Shaping a minibinder against an aminopeptidase domain

An arginine projects from a helix of the target, a Halothiobacillaceae protein containing a peptidase M1 alanyl aminopeptidase C-terminal domain. It offers a binder both a charged tip and a hydrocarbon stem. All structures here are predicted, and the binding outcomes are computed from them, not measured.

Target sequence: MLTAFEARWRHDPLVMDKWFALQAQRSDENALARVMALMEHPTFSIKNPNRVRALIGSFARINPLRFHDSSGSGYQWLADRIIELDAMNPQIAARMASVFNTWKRFDGNRAALMRGALKKIHDRPDCSADLAEITGKALGH

Starting 90-residue minibinder: MHYLEEAVKTLVEVVLSGNASDEEFDKAFMNLMDRLAKEHEEEKDPEKKELIEEMAKILYLILEYYDEGDREKANEEADKLVEVFEKLVQ

Modelled complex:
């Protein structure tokens, strides 16, 4: 079904962006693992802004049941992706980091985990100016 | 389901009233988010699971609009939340 869809359309970048976004939105218990596996897909590149928004962005913003898992695994995974993106495209990294802006409104556990993710991103000597501004503002600097 | 209905009602009342404190909003938001996660885990019907997922997406939009101070859009999403909840319980 989705595999048959992928096989037919793998060479159409607009359709593939949609396909990645749909995979990122599936909210079963394997959601994060699936997103991590899809980053190894031959048509995914972290250097492709549209593919990053489709896969990483959709998971963080359109799969809240799984992104906000109480373990904090989604937060830590996204922080690592943001750090990787910052080396290539600081504006996209900053945009992704803005998902953490509402961290104070969550319960104490999730709030603490999101704050930790923000500090991991922000407290780096090579943090870009764009990303430092967004994460510093979220932290209340 | 009784707990889900109460959580939805509380969140919607907080949003639409226009005079709830941030503490009242945060409490209602987290209660509904946690309830949706539990209902999603327990639900076996794929169609109902999709409605719960849609409710979670709407709830997150309410959070974002509320945090931005966009009361009009937060109210619109609260109305949509009720509509989806009504489909879930039919």
């Amino acid at each position: 079904m989705l595999t048959a869809f992928e096989a037919r359309w793998r060479h159409d970048p607009l359709v593939m962006d949609k396909w990645f976004a749909l995979q990122a939105q599936r909210s079963d218990e394997n959601a994060l693992a699936r997103v991590m596996a899809l980053m190894e897909h031959p048509t995914f590149s972290i250097k492709n802004p549209n593919r990053v928004r489709a896969l990483i962005g959709s998971f963080a913003r359109i799969n809240p049941l799984r992104f906000h898992d109480s373990s904090g695994s989604g937060y830590q995974w996204l922080a690592d992706r943001i750090i990787e993106l910052d080396a290539m495209n600081p504006q996209i990294a900053a945009r992704m980091a803005s998902v953490f802006n509402t961290w104070k409104r969550f319960d104490g556990n999730r709030a603490a985990l999101m704050r930790g993710a923000l500090k991991k991103i922000h407290d780096r000597p090579d943090c870009s100016a764009d990303l430092a501004e967004i994460t510093g503002k979220a932290l209340g600097h | 389901m009784h707990y889900l209905e109460e959580a939805v009602k509380t969140l919607v009342e907080v949003v639409l009233s226009g005079n709830a404190s941030d503490e009242e909003f945060d409490k209602a938001f987290m209660n509904l988010m946690d309830r949706l996660a539990k209902e999603h885990e327990e639900e076996k019907d794929p169609e109902k699971k999709e409605l719960i997922e849609e409710m979670a997406k709407i709830l997150y939009l309410i959070l974002e609009y509320y945090d931005e101070g966009d009361r009009e859009k937060a109210n619109e999403e609260a109305d949509k939340l009720v509509e989806v909840f009504e489909k879930l319980v039919q």

That arginine is Arg105, and the binder's second and third helices surround it with Phe25, Asp26, Leu63, Tyr66 and Asp67. Binder Phe29, Met30 and Met33 cover target Phe106, and the interface continues past target His68, Pro64 and Leu65 to the target loop bearing Ser27. Each variant makes replacements in the best binder so far, the incumbent, and is compared with it.

With E53D+Y60F, predicted binding is much weaker. In the incumbent's third helix, Glu53 rests against target Ser27, while Tyr60 lies on target Pro64 and hydrogen-bonds to target His68. The variant shortens the acid and removes the hydroxyl, but it cannot be placed reliably on the target, so the cause is unclear.

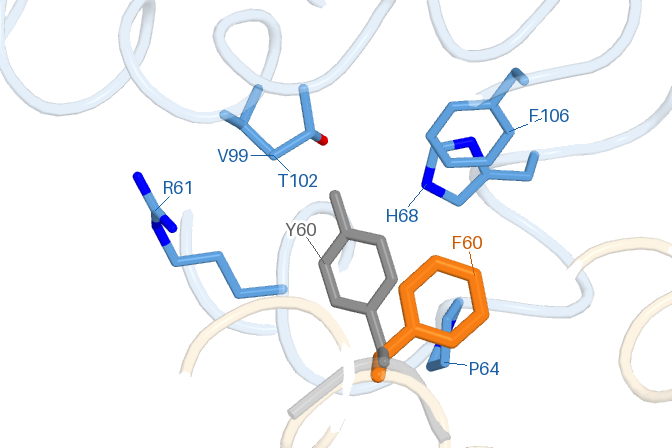
Y60F near target Pro64, His68 and Phe106, with the old side chain gray, the new one orange and target residues blue. Throughout, dashed lines are the polar contacts of just the one model drawn; the text counts only contacts that most of the models share.

D26V+E53W is predicted to be severely damaging. Valine cannot keep the salt bridge from Asp26, in the second helix, to target Arg105, and tryptophan puts a bulky ring where Glu53 meets target Ser27. Either could be responsible, and no dependable complex emerges to distinguish them.

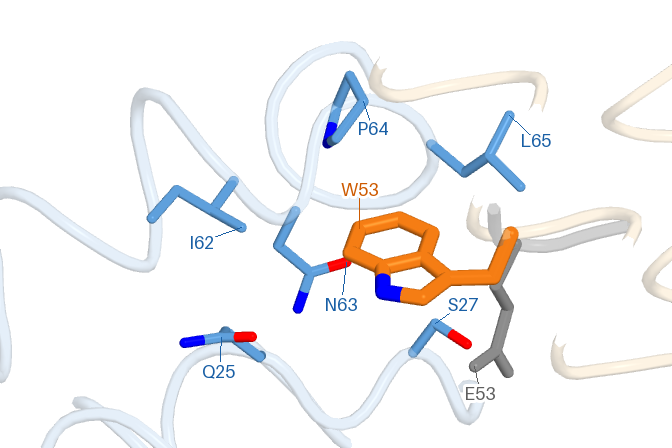
E53W beside target Gln25, Ser27 and Leu65.

D34N+Y60F leaves computed binding about level. In the second helix, Asn34 trades a salt bridge with target Arg110 for a hydrogen bond. Phe60 loses the hydrogen bond to target His68 but keeps the ring's packing and reaches target Phe106. These exchanges may offset one another, and the incumbent stays.

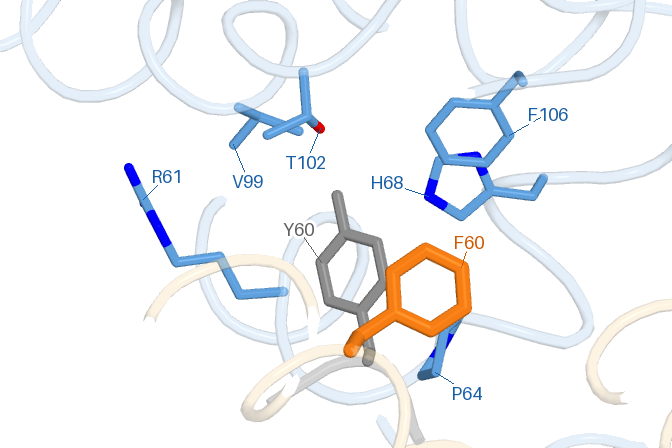
Y60F among target Pro64, His68 and Phe106.

H40R+A56F is far inferior by the score. His40 of the second helix and Ala56 of the third both touch target Leu65, and His40 also meets target Ser27. Enlarging both may crowd this area, although there is no trustworthy bound model to confirm it.

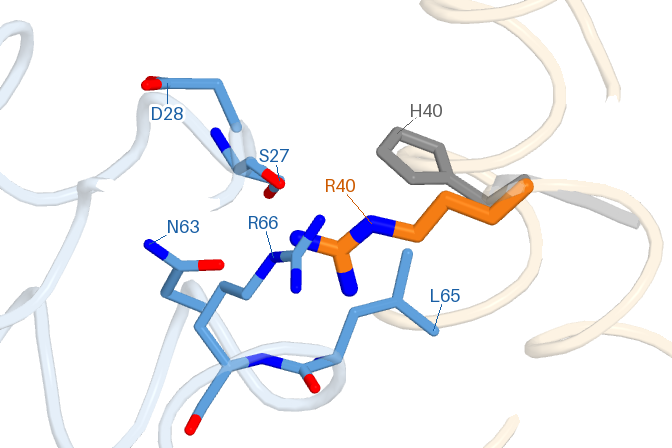
H40R, overlaid on the earlier design's pose, near target Ser27, Asp28 and Leu65.

With M33F+E41K, predicted binding is stronger. Met33 lies against target His68 and Phe106, whereas Phe33 covers target Pro64, Leu65 and His68, and binder Tyr60 now also touches target Arg61. A rigid ring plausibly suits this largely nonpolar patch. Position 41, further along the second helix, has no lasting contact before or after, so Phe33 is the likelier contributor, though it is not tested alone. Both replacements are carried forward.

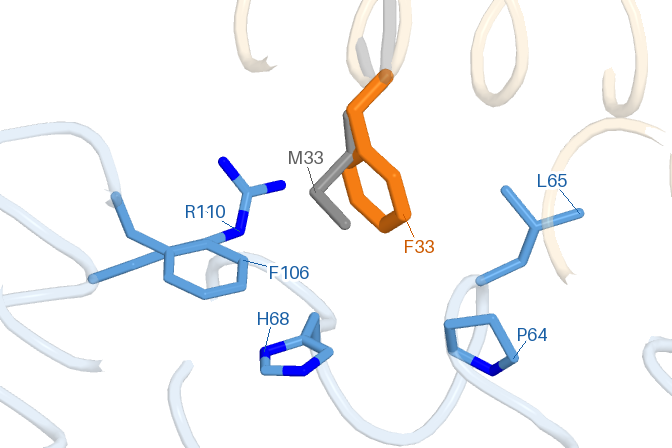
M33F beside target Pro64, Leu65 and His68.

F25Y+F33M sends computed binding sharply down. In the second helix, Tyr25 leans on target Arg105, which Phe25 only grazes in the incumbent. The restored Met33 finds no stable partner, however, and binder Tyr60 loses its contact with target Arg61 and its hydrogen bond to target His68. This suggests that Phe33 supports the central packing, though Tyr25 may share the blame.

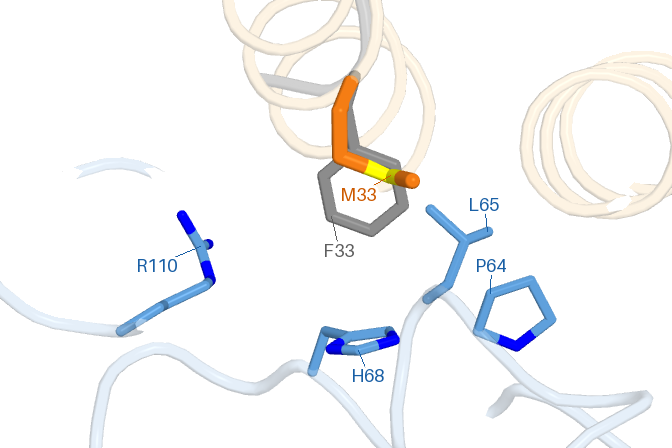
F33M near target Pro64, Leu65 and His68.

A37W+K41N is predicted to diminish binding greatly. On the second helix, Trp37 presses against target Leu65, which alanine scarcely reaches, and Asn41 gains a hydrogen bond to target Arg66. These contacts do not explain the loss, a reminder that added contact need not improve a design.

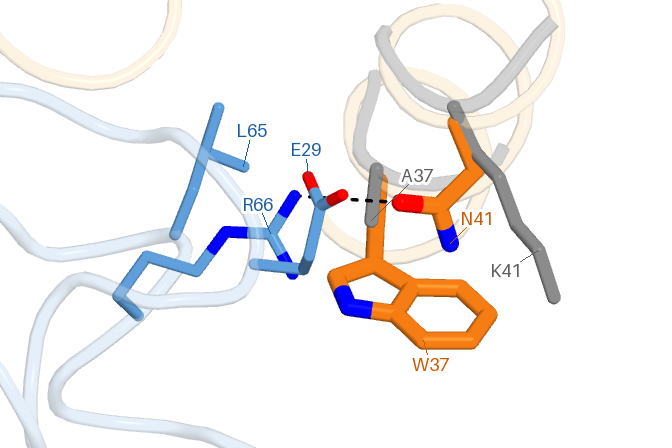
A37W+K41N with target Glu29, Leu65 and Arg66.

H40Y+Y60F is predicted to be tolerated, with little net change. Tyr40 keeps histidine's packing and hydrogen-bonds to the backbone of target Ser27 and Asp28, while binder Glu53 also bonds to that serine's backbone. Phe60 gives up target Arg61 and the hydrogen bond to target His68, but touches target Phe106. Neither replacement is kept.

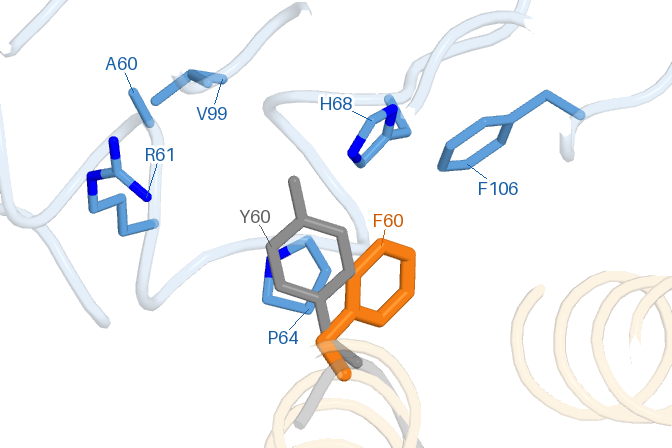
Y60F with target Arg61, Pro64, His68 and Phe106.

For D22Q+K41R, predicted binding is far weaker. The incumbent's Asp22, early in the second helix, forms a salt bridge with target Arg105, whereas neutral glutamine merely rests against it. Binder Tyr66 also leaves that arginine, and Tyr60 leaves target Arg61. Since position 41 stays clear of the target, the lost negative charge is the more plausible cause.

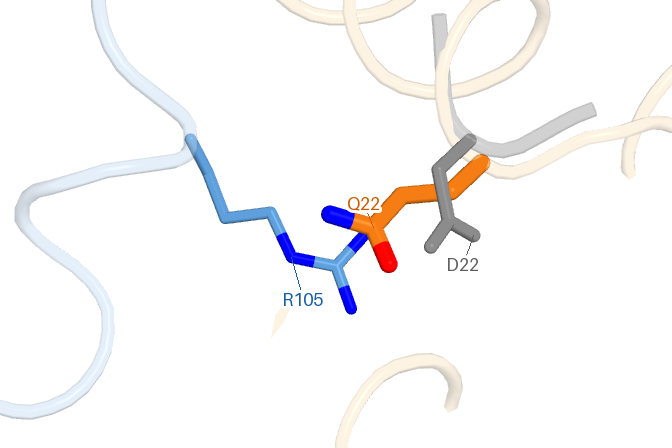
D22Q beside target Arg105.

Y60F+Y66R is inferior by the score. Tyr66, in the third helix, lies against target Arg105, so arginine there brings like charges together. Binder Leu63 loses target Phe106, and Asp67 loses target Thr102. Phe60 makes the same contacts as in the tolerated variants, which points toward repulsion at position 66.

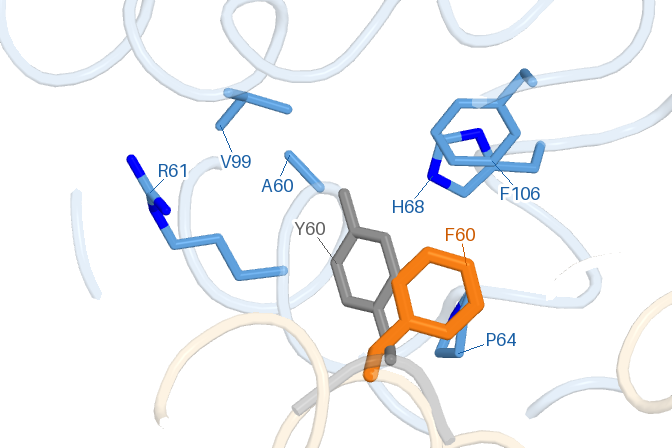
Y60F near target Arg61, Pro64, His68 and Phe106.

H40Y+E53D makes computed binding go up. Tyr40 retains the packing against target Ser27 and Leu65, and the shorter Asp53 hydrogen-bonds to the serine that Glu53 only touched. Binder Lys57 now bonds to that serine too and shifts its bond with target Gln25 to the backbone, although Asp22 loses its salt bridge. A better polar fit around the loop may explain the gain, and both replacements enter the incumbent. Each appeared earlier with Y60F and brought no gain, so the partner replacement matters.

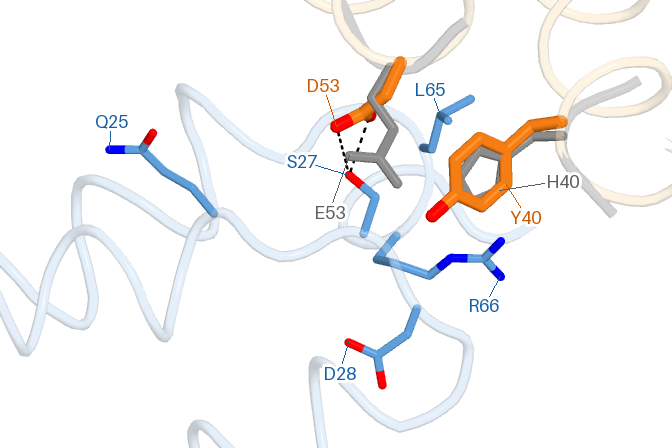
H40Y+E53D around target Gln25, Ser27 and Leu65.

F25L+Y60T is predicted to be highly damaging, and the variant has no credible docking position. Phe25 only brushes target Arg105 in the incumbent, but Tyr60 spans target Arg61, Pro64 and His68. Small, branched threonine probably cannot fill the space of that ring, though the effect of Leu25 cannot be separated.

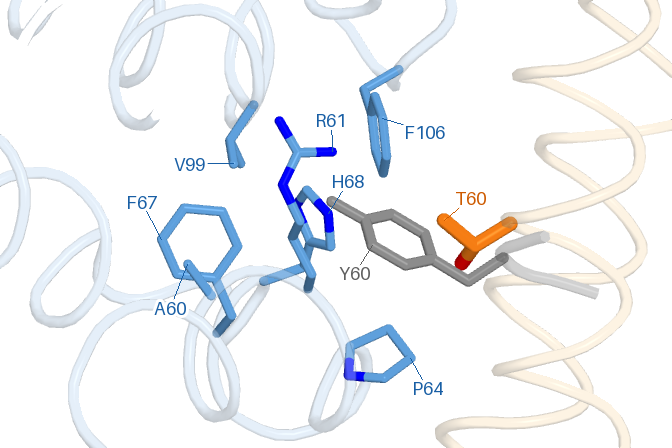
Y60T among target Arg61, Pro64 and His68.

With F29V+D34E, computed binding goes down steeply. Valine falls short of target Phe106, which the ring of Phe29 covers. Glu34 keeps aspartate's charge but loses the salt bridge to target Arg110 and sits near the negative target Asp107. Binder Leu63 and Tyr66 also lose packing, so both poorer coverage and misplaced charge may contribute.

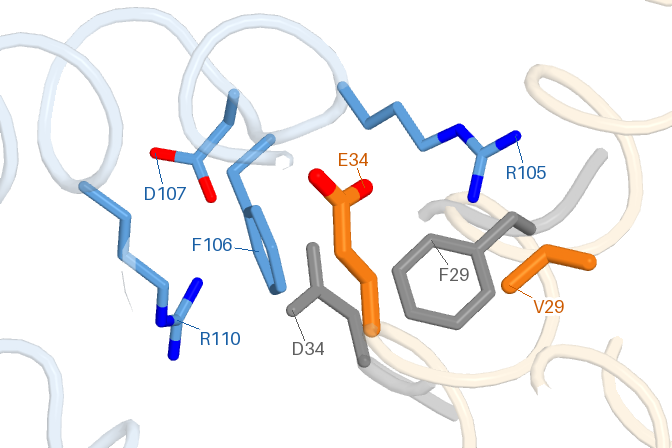
F29V+D34E near target Phe106, Asp107 and Arg110.

D53N+D67T gives weaker predicted binding. Asn53 still hydrogen-bonds to target Ser27, but binder Lys57 loses its bonds to that serine and to the backbone of target Gln25, reverting to its earlier bond with that glutamine. In the third helix, Thr67 exchanges a salt bridge with target Arg105 for a hydrogen bond. The acid at position 53 may help to orient Lys57, though this pair cannot establish that.

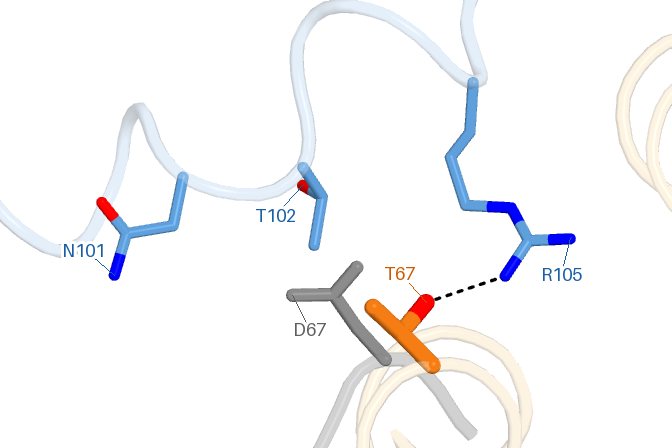
D67T beside target Thr102 and Arg105.

D26S+Y60F is roughly equal to the incumbent by the score and is not adopted. Ser26 holds target Arg105 by a hydrogen bond instead of a salt bridge, while binder Asp22 regains its own bridge there, perhaps compensating. Phe60 again reaches target Phe106 and forfeits the hydrogen bond to target His68, and binder Glu64 loses its salt bridge to target Arg61.

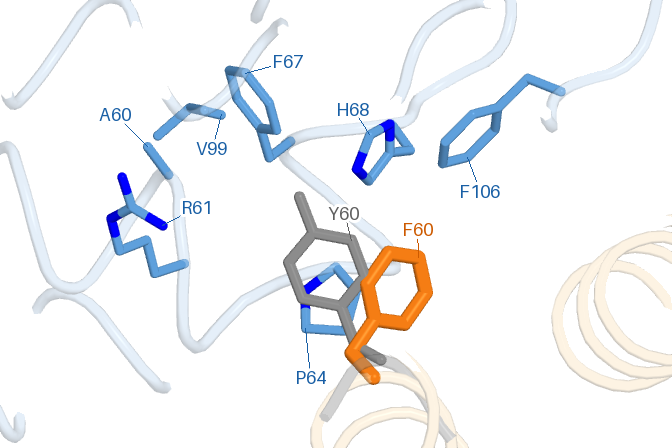
Y60F alongside target Arg61, Pro64, His68 and Phe106.

E5R+D67T is predicted to boost binding. Thr67 stays against target Thr102 and hydrogen-bonds to target Arg105, which gains a salt bridge from binder Asp22 and packing from Phe25. The neutral side chain may let the arginine settle toward the second helix, and this time Asp53 and the Lys57 bonds remain. Arg5, in the first helix, makes no persistent target contact, like the glutamate before it, but could act indirectly. Both replacements are retained.

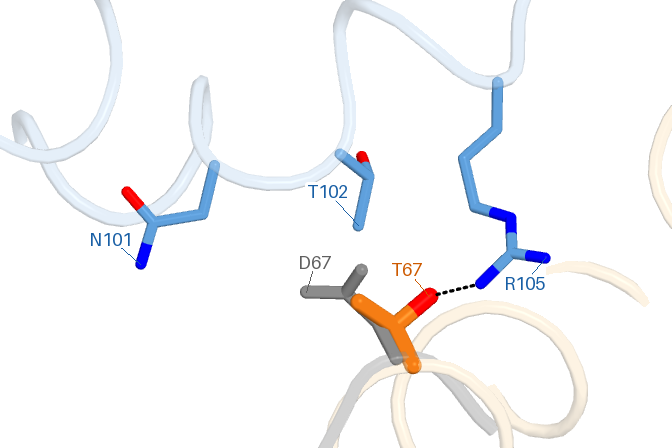
D67T with target Asn101, Thr102 and Arg105.

Under D22K+T67D, predicted binding becomes much weaker. Asp67 recovers its salt bridge to target Arg105 but lacks threonine's contact with target Thr102, and Lys22 puts a positive charge beside the arginine in place of a salt bridge. The charge reversal is a likely cause, consistent with the earlier Gln22 variant, though the reversion may also count.

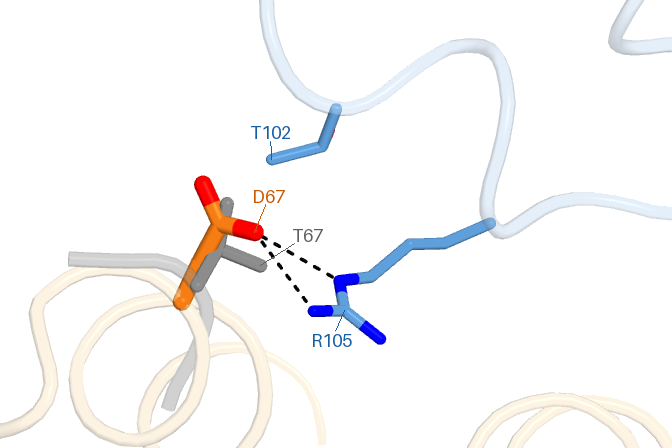
T67D beside target Thr102 and Arg105.

F25M+Y66F is predicted to diminish binding. Met25 hardly reaches target Arg105, where the ring of Phe25 lies against it, while Phe66 makes fuller contact with that arginine than Tyr66 does. Losing the flat aromatic face at position 25 may outweigh this gain, but a role for the missing hydroxyl cannot be excluded.

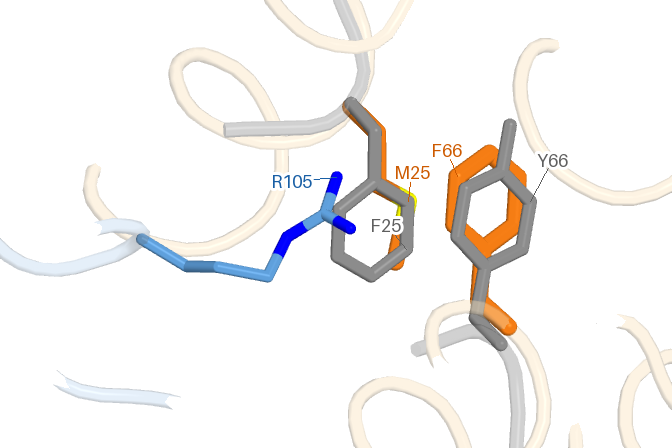
F25M+Y66F around target Arg105.

The best design overall therefore carries E5R+M33F+H40Y+E41K+E53D+D67T. Its interface is modelled with confidence, and its predicted binding is far stronger than that of the starting design.

Final sequence: MHYLREAVKTLVEVVLSGNASDEEFDKAFMNLFDRLAKEYKEEKDPEKKELIDEMAKILYLILEYYTEGDREKANEEADKLVEVFEKLVQ

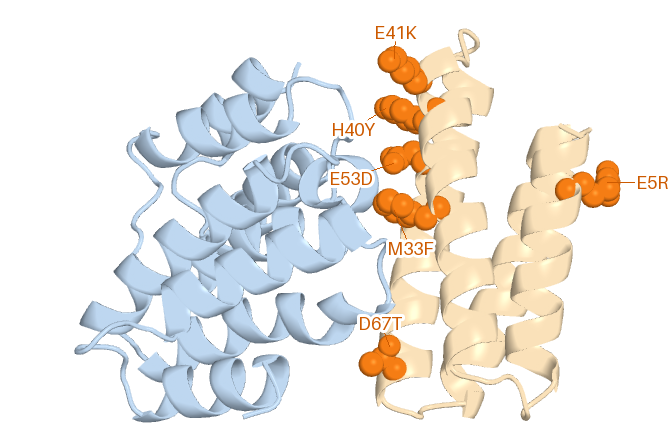
The final complex, with the target pale blue, the binder pale orange and side chains that differ from the start as orange spheres.

The predictions favor a binder that surrounds target Arg105 with an acid at position 22, a ring at 25 and hydrogen-bonding partners at 26 and 67, here aspartate and threonine. In the center they favor broad nonpolar packing, with Phe29, Met30 and Leu63 on target Phe106, and Phe33 and an aromatic residue at 60 over target Pro64 and His68. At the target's Ser27 loop, the preferred combination is binder Tyr40, Asp53 and Lys57, while binder Asp34 and Glu64 pair with target Arg110 and Arg61, respectively.

Because the replacements come in pairs, what to avoid is also an inference. The predictions disfavor positive charge at binder positions 22 and 66, loss of the rings at 25, 29, 33 or 60, a longer acid at 34, and bulky rings at 37, 53 or 56.